The target is a bacterial M48 family metallopeptidase, or possibly one domain of it: MKKYSSLMNLNTNITFTIKKLKSKWGSCDIAKKHILLNLELMKYPIRTIEYIILHELTHLLYPNHSKDFYNTISLYMPEWKKEKVILDNFFNI

The starting design is a 63-residue minibinder: MSELEILDIKIKKAFQKVASLFFEAYNAVKSGDKKKAKESQKAFGEALREKIKLQIEYAKALN

Predicted structure:
Amino acid sequence: MKKYSSLMNLNTNITFTIKKLKSKWGSCDIAKKHILLNLELMKYPIRTIEYIILHELTHLLYPNHSKDFYNTISLYMPEWKKEKVILDNFFNI
Amino acid sequence: MSELEILDIKIKKAFQKVASLFFEAYNAVKSGDKKKAKESQKAFGEALREKIKLQIEYAKALN
């Protein structure tokens, strides 16, 4: 029964889970406002993990990887591109 | 309450703080309030770092 605790006890509807994924660092279900994070991220530096969480949060504003999507990420993390390079090398095969 | 259950509660609270600050900073930028935007962006980064530390603890406790 204690597994069914509310994800939030306040007036928010954003939820997340962490699990091992094979081909992506995360995803955002915009309709459900649910963010999925890859457990493998926990092996990376904190700044790199910050980038992925920022990336998925930004999908709640911009569903696609448009100019506005990346401009928004740049507001929070101007140096985000070097984190992306680190992460791309993991799945580059 | 187990250690994992305590961490889960802390992580969920930390995530809501992160999400709140993310939207607060975005809205401040959109409205042209540069001072609030800078303060909110800094608070977002701090909250996000704390949430990540809790997530790492949770992952270690699973093993």
């Amino acid at each position: 029964m204690k597994k069914y605790s509310s994800l939030m006890n306040l007036n928010t509807n954003i939820t997340f889970t962490i699990k091992k994924l094979k081909s992506k660092w995360g995803s955002c279900d915009i309709a459900k406002k649910h963010i999925l994070l890859n457990l493998e991220l926990m092996k990376y530096p904190i700044r790199t993990i910050e980038y992925i969480i920022l990336h998925e949060l930004t999908h709640l504003l911009y569903p696609n990887h448009s100019k506005d999507f990346y401009n928004t990420i740049s507001l929070y993390m101007p140096e985000w591109k070097k984190e992306k390079v680190i992460l791309d090398n993991f799945f580059n095969i | 309450m187990s250690e994992l259950e305590i961490l889960d509660i802390k992580i969920k609270k930390a995530f809501q703080k992160v999400a709140s600050l993310f939207f607060e900073a975005y809205n401040a930028v959109k409205s042209g309030d540069k001072k609030k935007a800078k303060e909110s962006q800094k608070a977002f980064g701090e909250a996000l770092r704390e949430k990540i530390k809790l997530q790492i603890e949770y992952a270690k406790a699973l093993n």

The site is largely hydrophobic. Target helices present Met42, Ile46 and Ile49 at one end, Glu50, Ile53, Leu54 and Leu57 in the middle, and Leu61, Tyr62, Leu75 and Tyr76 at the other end. A loop and strand carrying Ile14, Phe16 and Ile18 run alongside. The binder covers this surface with two helices. Structures and binding effects here are all model predictions, and experiments might show otherwise. Mutations are always in the binder, and each design is built from and compared with the incumbent, the best design so far.

What Glu5→Asp and Ile56→Ala do to predicted binding is weaken it. Binder Glu5 has no stable contact to lose, while Ile56, on helix 2, only grazes target Met42. Alanine offers that methionine less hydrophobic surface, but the variant cannot be placed reliably on the target, and such sparse contacts do not explain the result.

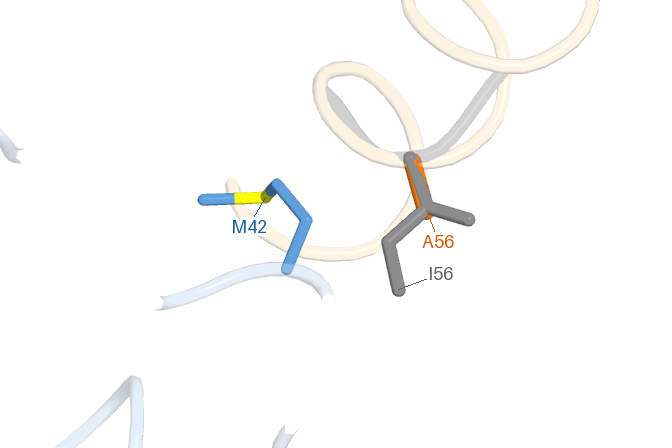
Ile56→Ala near target Met42, overlaid on the earlier pose, with the old side chain gray, the new one orange and the target blue. Here and below, any dashes link polar atoms that lie close in one sampled model; the discussion ignores those that don't recur across predictions.

Upon Glu5→Asp and Ala25→Tyr, the complex is predicted to form less readily. Binder Ala25, on helix 1, rests against target Tyr76, and the variant has no dependable binding position. A tyrosine ring may be too large for a space that suits a methyl group, although the change at position 5 could also contribute.

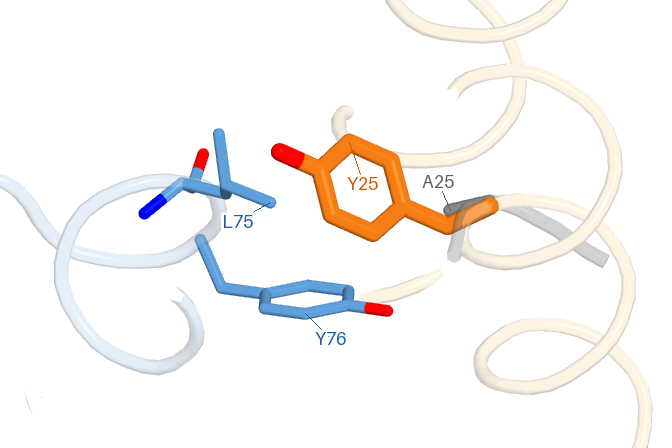
Ala25→Tyr beside target Leu75 and Tyr76, overlaid on the earlier pose.

With Phe22→Ala and Lys51→His, modelled binding suffers. Binder Phe22 reaches from helix 1 into target Leu54, Leu57, Thr58, Leu61 and Tyr76, and its backbone hydrogen-bonds to Tyr76. Binder Lys51 lies against target Phe16. No clear arrangement emerges for the variant, plausibly because removing the ring leaves a hydrophobic pocket empty.

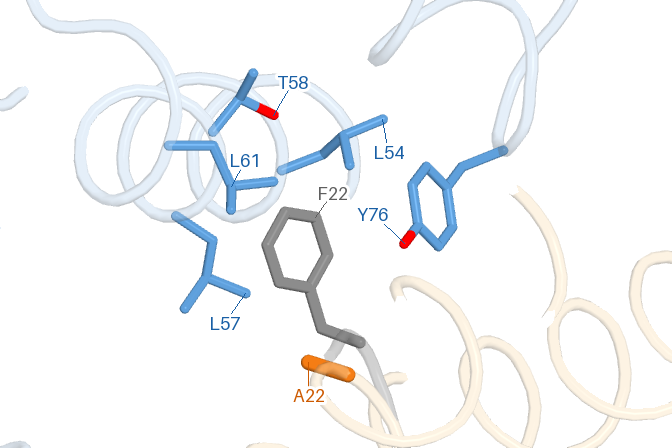
Phe22→Ala among target Leu54, Leu57, Thr58, Leu61 and Tyr76, overlaid on the earlier pose.

Taken as a pair, Glu5→Arg and Tyr26→Arg appear to disfavor binding in the model. Binder Tyr26, on helix 1, covers target Leu61 and Thr72 and hydrogen-bonds to Tyr62, with a backbone bond to Tyr76. Arginine can donate hydrogen bonds, but its flexible, charged side chain is probably a poor substitute for a flat ring here. The variant's placement is uncertain.

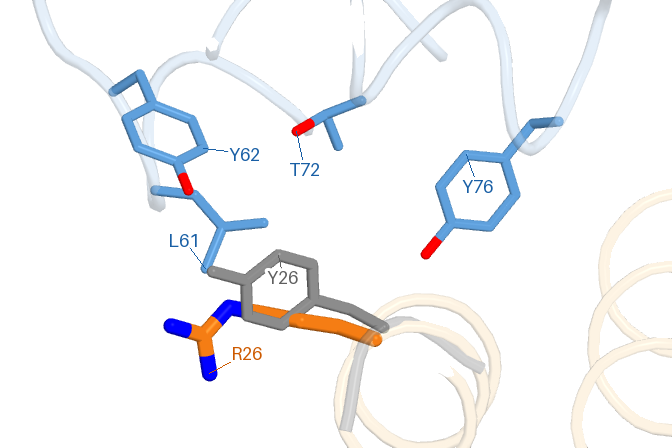
Tyr26→Arg with target Leu61, Tyr62, Thr72 and Tyr76, overlaid on the earlier pose.

With Lys12→Tyr and Arg49→Met in place, the binder is predicted to underperform the incumbent. Binder Lys12 only brushes target Phe16, whereas Arg49, on helix 2, lies along target Ile46 and forms a salt bridge with Glu50. Methionine cannot supply that charge pairing, which may account for the loss, but the new complex is too uncertain to confirm it.

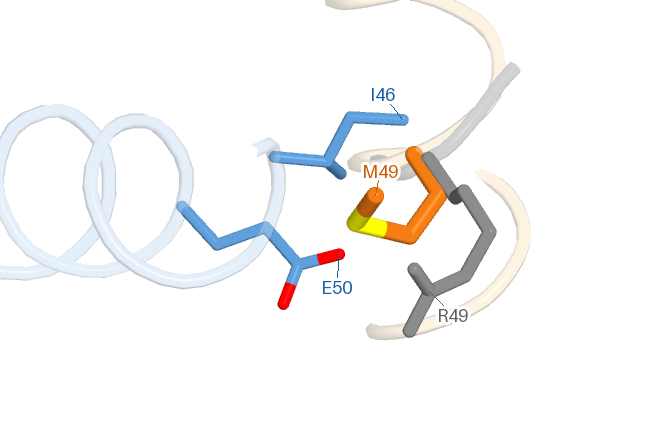
Arg49→Met near target Ile46 and Glu50, overlaid on the earlier pose.

The variant with Phe15→Ser and Gln55→Arg, modelled in complex with the target, seemingly binds about as well as the incumbent. It sits differently, however. Binder Phe15 contacts target Ile14 and Phe16, while serine finds no lasting partner. Binder Gln55 contacts target Ile18 and Met42, while arginine skims Tyr76 at the opposite end of the site. The tie therefore says little about these positions in the original arrangement, and the starting design remains the incumbent.

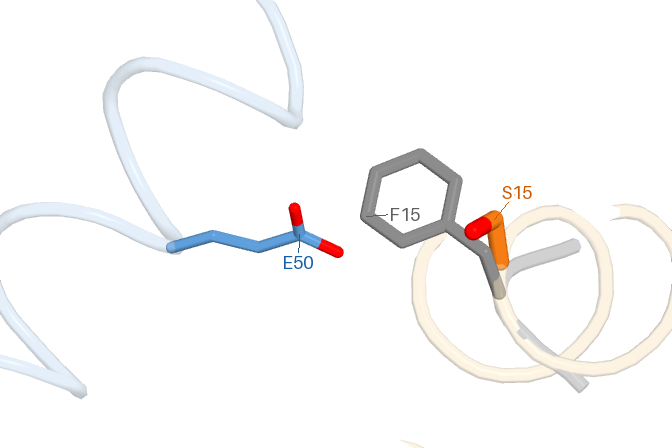
Phe15→Ser with target Glu50, the old binder overlaid on the new pose.

What Gln55→Met and Ile56→Phe do to computed binding is strengthen it greatly. Binder Met55 keeps the contacts with target Ile18 and Met42 and adds Leu37. Next to it on helix 2, Phe56 settles against target Met42, Ile46 and Ile49, where isoleucine hardly reaches Met42. Elsewhere, binder Tyr58 gains target Ile18, and binder Gln41 loses its packing against target Tyr76. Fuller nonpolar coverage of the Met42 end is the likely benefit, though the credit cannot be divided. Both mutations are carried forward.

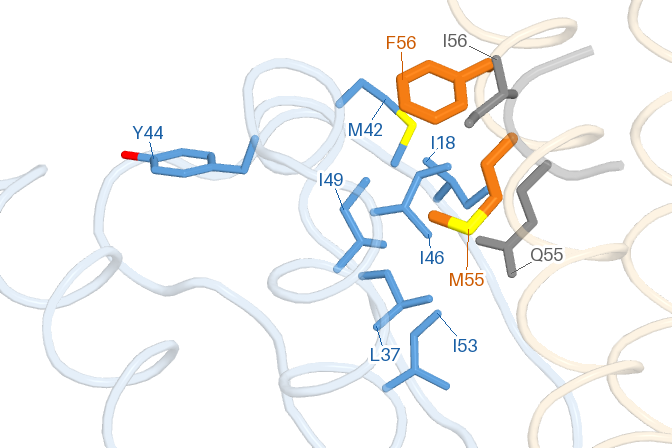
Gln55→Met and Ile56→Phe among target Ile18, Leu37, Met42, Ile46 and Ile49.

Upon Gln41→Leu and Leu54→Ile, the complex is expected to form more readily. Binder position 41, on helix 2, trades a hydrogen bond to the backbone of target Leu75 for packing against Tyr76. Binder position 54 has no regular target contact in either form, and binder Ala19 gains target Phe16. Covering an aromatic ring with leucine may be worth more than a hydrogen bond that water could also provide. This design becomes the incumbent.

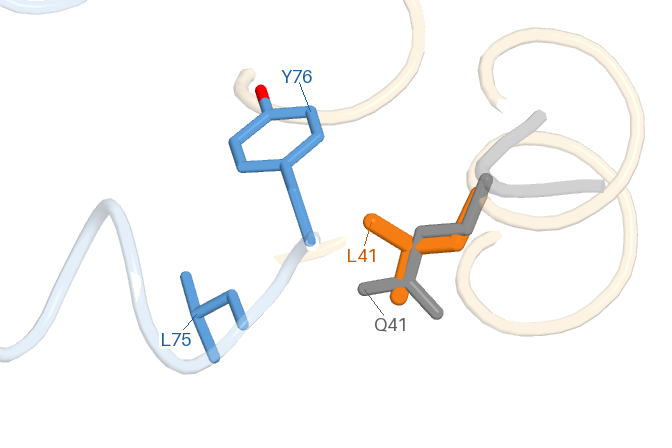
Gln41→Leu beside target Leu75 and Tyr76.

With Phe22→Met and Phe23→Leu, predicted binding suffers badly. Binder Phe22 fills the pocket between target Leu57, Leu61 and Tyr76, and its neighbor Phe23 covers target Ile14, Leu60 and Leu61. Both replacements are nonpolar, yet the variant has no trustworthy placement. This suggests that at least one position needs the size and shape of a ring as well as hydrophobicity.

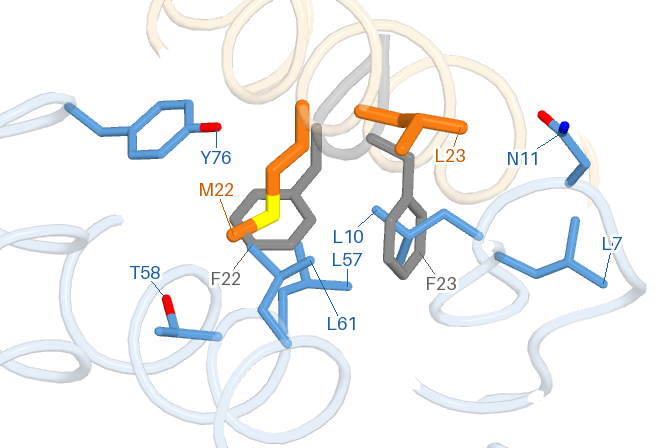
Phe22→Met and Phe23→Leu with target Leu7, Leu57, Thr58, Leu61 and Tyr76.

Taken together, Phe22→Met and Tyr26→Thr appear to disfavor modelled binding strongly. The original rings lie a turn apart on helix 1 and both contact target Leu61. Threonine keeps a hydroxyl but is probably too short to reach target Tyr62 as tyrosine does. The new contacts cannot be read with confidence. Met22 is again a suspect, although it is never tested alone.

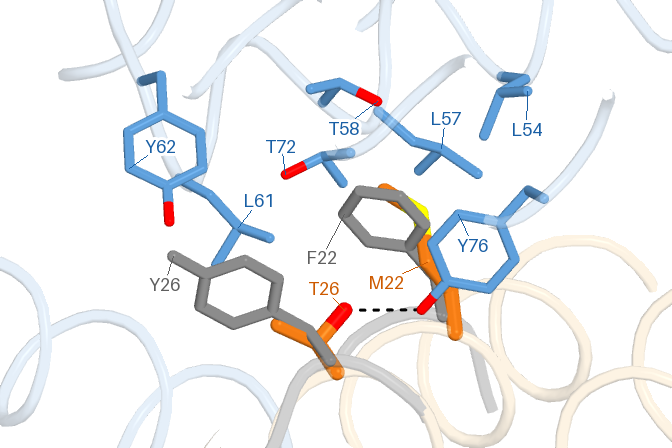
Phe22→Met and Tyr26→Thr among target Leu57, Leu61, Tyr62, Thr72 and Tyr76.

With Phe15→Met and Leu48→Tyr in place, the binder is predicted to fall far short of the incumbent. In the incumbent, binder Phe15 touches target Phe16 and Ile53, and binder Leu48 meets target Glu50 and Ile53 from helix 2. The variant finds no convincing fit. Losing a ring on one helix and adding a bulky, polar-tipped one on the other may upset the packing at the center of the site.

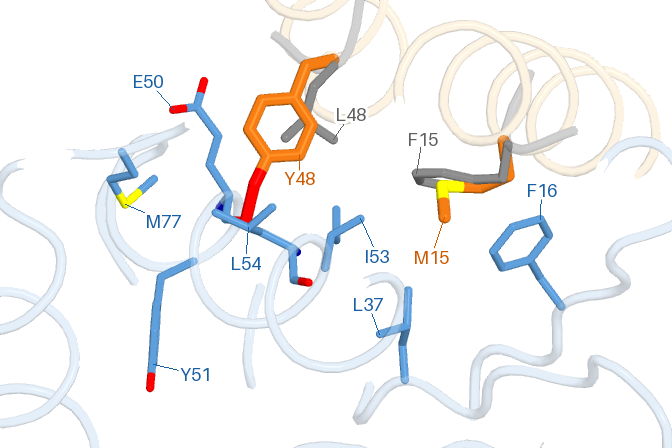
Leu48→Tyr and Phe15→Met near target Phe16, Glu50, Ile53 and Leu54.

The variant with Phe15→Lys and Phe23→Met, modelled with the target, is seemingly a much weaker binder. It gives up the helix 1 rings that cover target Phe16 and Ile53 in one place and Ile14, Leu60 and Leu61 in another, and its position on the target is unresolved. Keeping the old arrangement would presumably mean burying a lysine charge among nonpolar side chains.

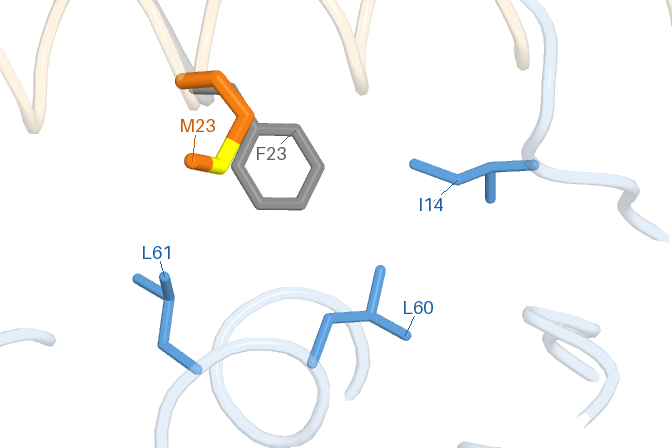
Phe23→Met beside target Ile14, Leu60 and Leu61, overlaid on the earlier pose.

What Gln16→Asn and Phe56→Ile do to expected binding is weaken it. Binder Gln16 by now only skims the target around Ile14, and asparagine is similarly marginal. Isoleucine at position 56 keeps target Ile49 but gives up Met42. Binder Ala19 also loses target Phe16, and binder Leu62 loses target Leu39. The result fits the idea that phenylalanine spans this end of the site better than the original isoleucine.

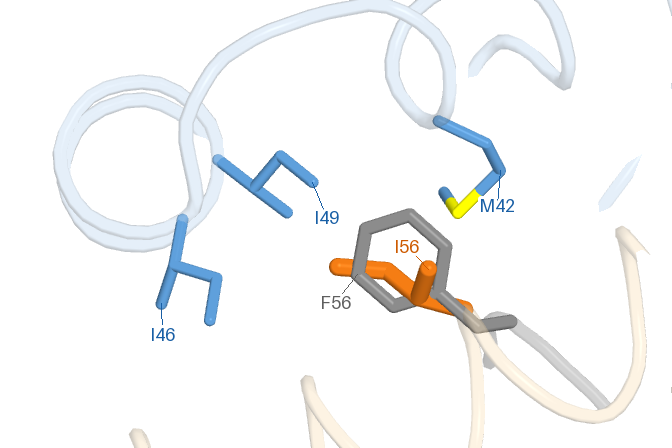
Phe56→Ile with target Met42, Ile46 and Ile49.

Upon Ala25→Val and Phe56→Tyr, the modelled complex forms less readily. Binder Val25 still rests on target Tyr76. Binder Tyr56 retains target Met42 and Ile49 and adds a hydrogen bond to the backbone of Tyr44, so the local contacts do not explain the decline. Farther away, binder Ala19 loses target Phe16 and binder Phe44 loses target Leu54, hinting that the extra bulk shifts the helices.

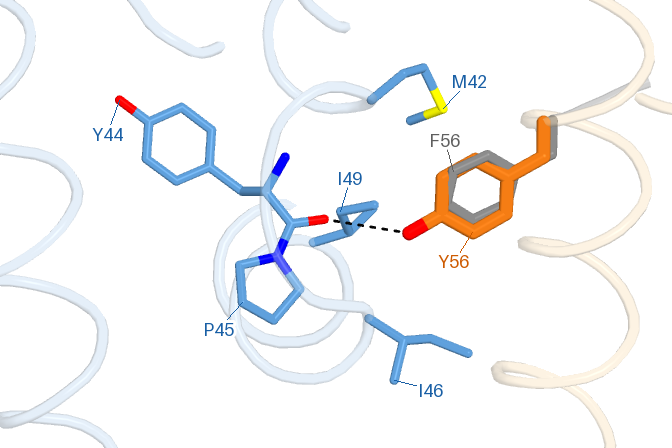
Phe56→Tyr with target Met42, Tyr44, Pro45, Ile46 and Ile49.

With Ala19→Tyr and Leu41→Phe, computed binding suffers severely. Binder Tyr19 keeps target Ile14 and exchanges Phe16 for Leu57, while binder Phe41 reaches target Leu75 as well as Tyr76. Along helix 1, binder Ile11 moves from target Ile18 to Phe16, and binder Phe15 loses target Ile53. Both new rings find partners, so the size of the loss is not obvious from the contacts. They may wedge the binder out of its closest fit.

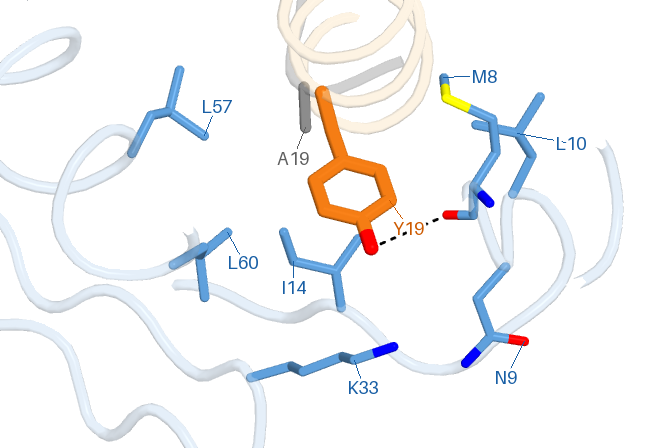
Ala19→Tyr among target Met8, Leu10, Ile14, Leu57 and Leu60.

Taken jointly, Phe56→Glu and Tyr58→Leu appear to disfavor binding in the prediction. Glutamate only grazes target Met42, Tyr44, Ile46 and Ile49, where phenylalanine lies against Met42 and Ile49. Binder Leu58 drops the tyrosine's contact with target Ile18, and binder Leu62 loses target Leu39. The end of helix 2 seems to loosen, as might be expected with a carboxylate facing a nonpolar patch and a shorter side chain nearby.

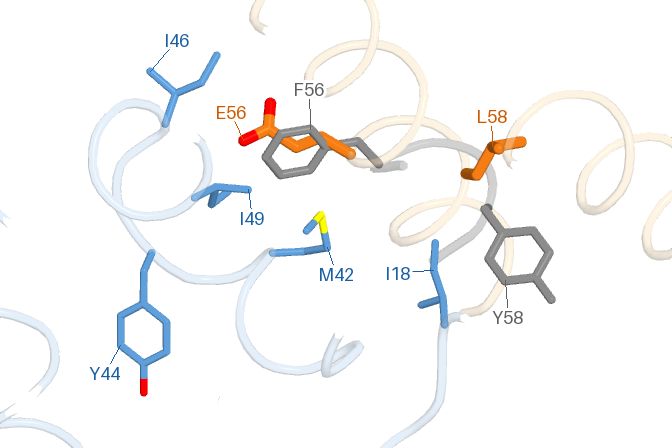
Phe56→Glu and Tyr58→Leu near target Ile18, Met42, Tyr44, Ile46 and Ile49.

With Tyr26→Phe and Phe56→Lys in place, the binder is expected to underperform the incumbent. Binder Phe26 still covers target Leu61 and Thr72 but lacks the hydroxyl to bond with Tyr62. Binder Lys56 lies along target Ile46 and Ile49 and hydrogen-bonds to the backbones of Met42 and Tyr44. Binder Lys53 gains target Ile46, while binder Tyr58 loses target Ile18. The new polar bonds apparently fail to repay the loss of the hydroxyl, the ring at 56, or both.

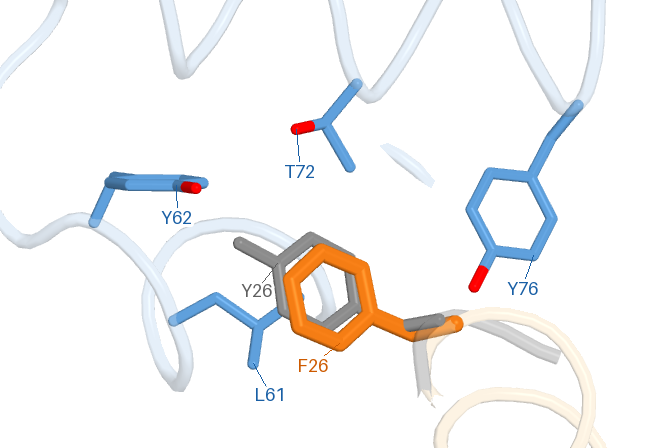
Tyr26→Phe with target Leu61, Tyr62, Thr72 and Tyr76.

The variant with Asp8→Ser and Lys51→Leu, modelled in complex with the target, is seemingly a stronger binder. Neither original residue holds a stable target contact in the incumbent. Ser8 makes none either, and Leu51 only brushes target Phe16 and Ile53. The clearer changes are on helix 1: binder Ile11 moves from target Ile18 to Phe16, binder Phe15 trades target Ile53 for Ile14 and Ile35, and binder Ala19 loses target Ile14. Removing charge beside a hydrophobic surface may let the helix settle better, though neither mutation can be credited alone. Both are kept.

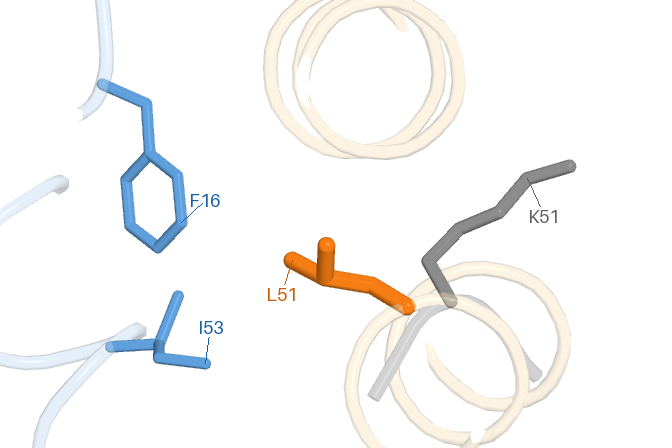
Lys51→Leu near target Phe16 and Ile53.

The best design overall carries Asp8→Ser, Gln41→Leu, Lys51→Leu, Leu54→Ile, Gln55→Met and Ile56→Phe. Its interface is modelled with confidence, and it is predicted to bind far better than the starting design: MSELEILSIKIKKAFQKVASLFFEAYNAVKSGDKKKAKESLKAFGEALRELIKIMFEYAKALN

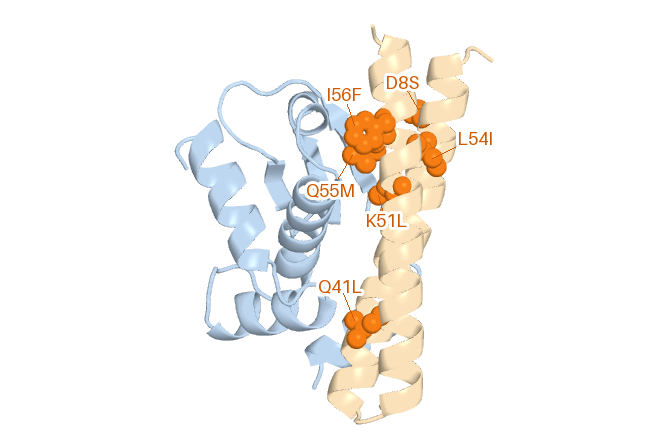
The whole final complex, with the target pale blue, the binder pale orange and the side chains that differ from the start as orange spheres.

The predictions favor a binder that lays a continuous hydrophobic face along this site. On helix 1, that means aromatic rings: Phe15 against target Ile14, Phe16 and Ile35, Phe22 in the pocket beside target Tyr76, Phe23 over target Leu60 and Leu61, and Tyr26 with its hydrogen bond to target Tyr62. Alanine is favored between them at positions 19 and 25. On helix 2, Leu41 and Phe44 meet target Tyr76, binder Leu48 and Ile52 cover the middle, and Met55 and Phe56 flank target Met42. Uncharged residues at binder positions 8 and 51 are favored together, and Arg49 seems worth retaining.

Because the mutations come in pairs, preferences at single positions are inferences. With that limit, the predictions argue against replacing the helix 1 rings, even with other nonpolar side chains, against adding bulk at binder positions 19, 25 and 48, and against smaller, charged or hydroxyl-bearing residues at 56. At the target's Met42 end, they favor well-fitted nonpolar packing over added hydrogen bonds.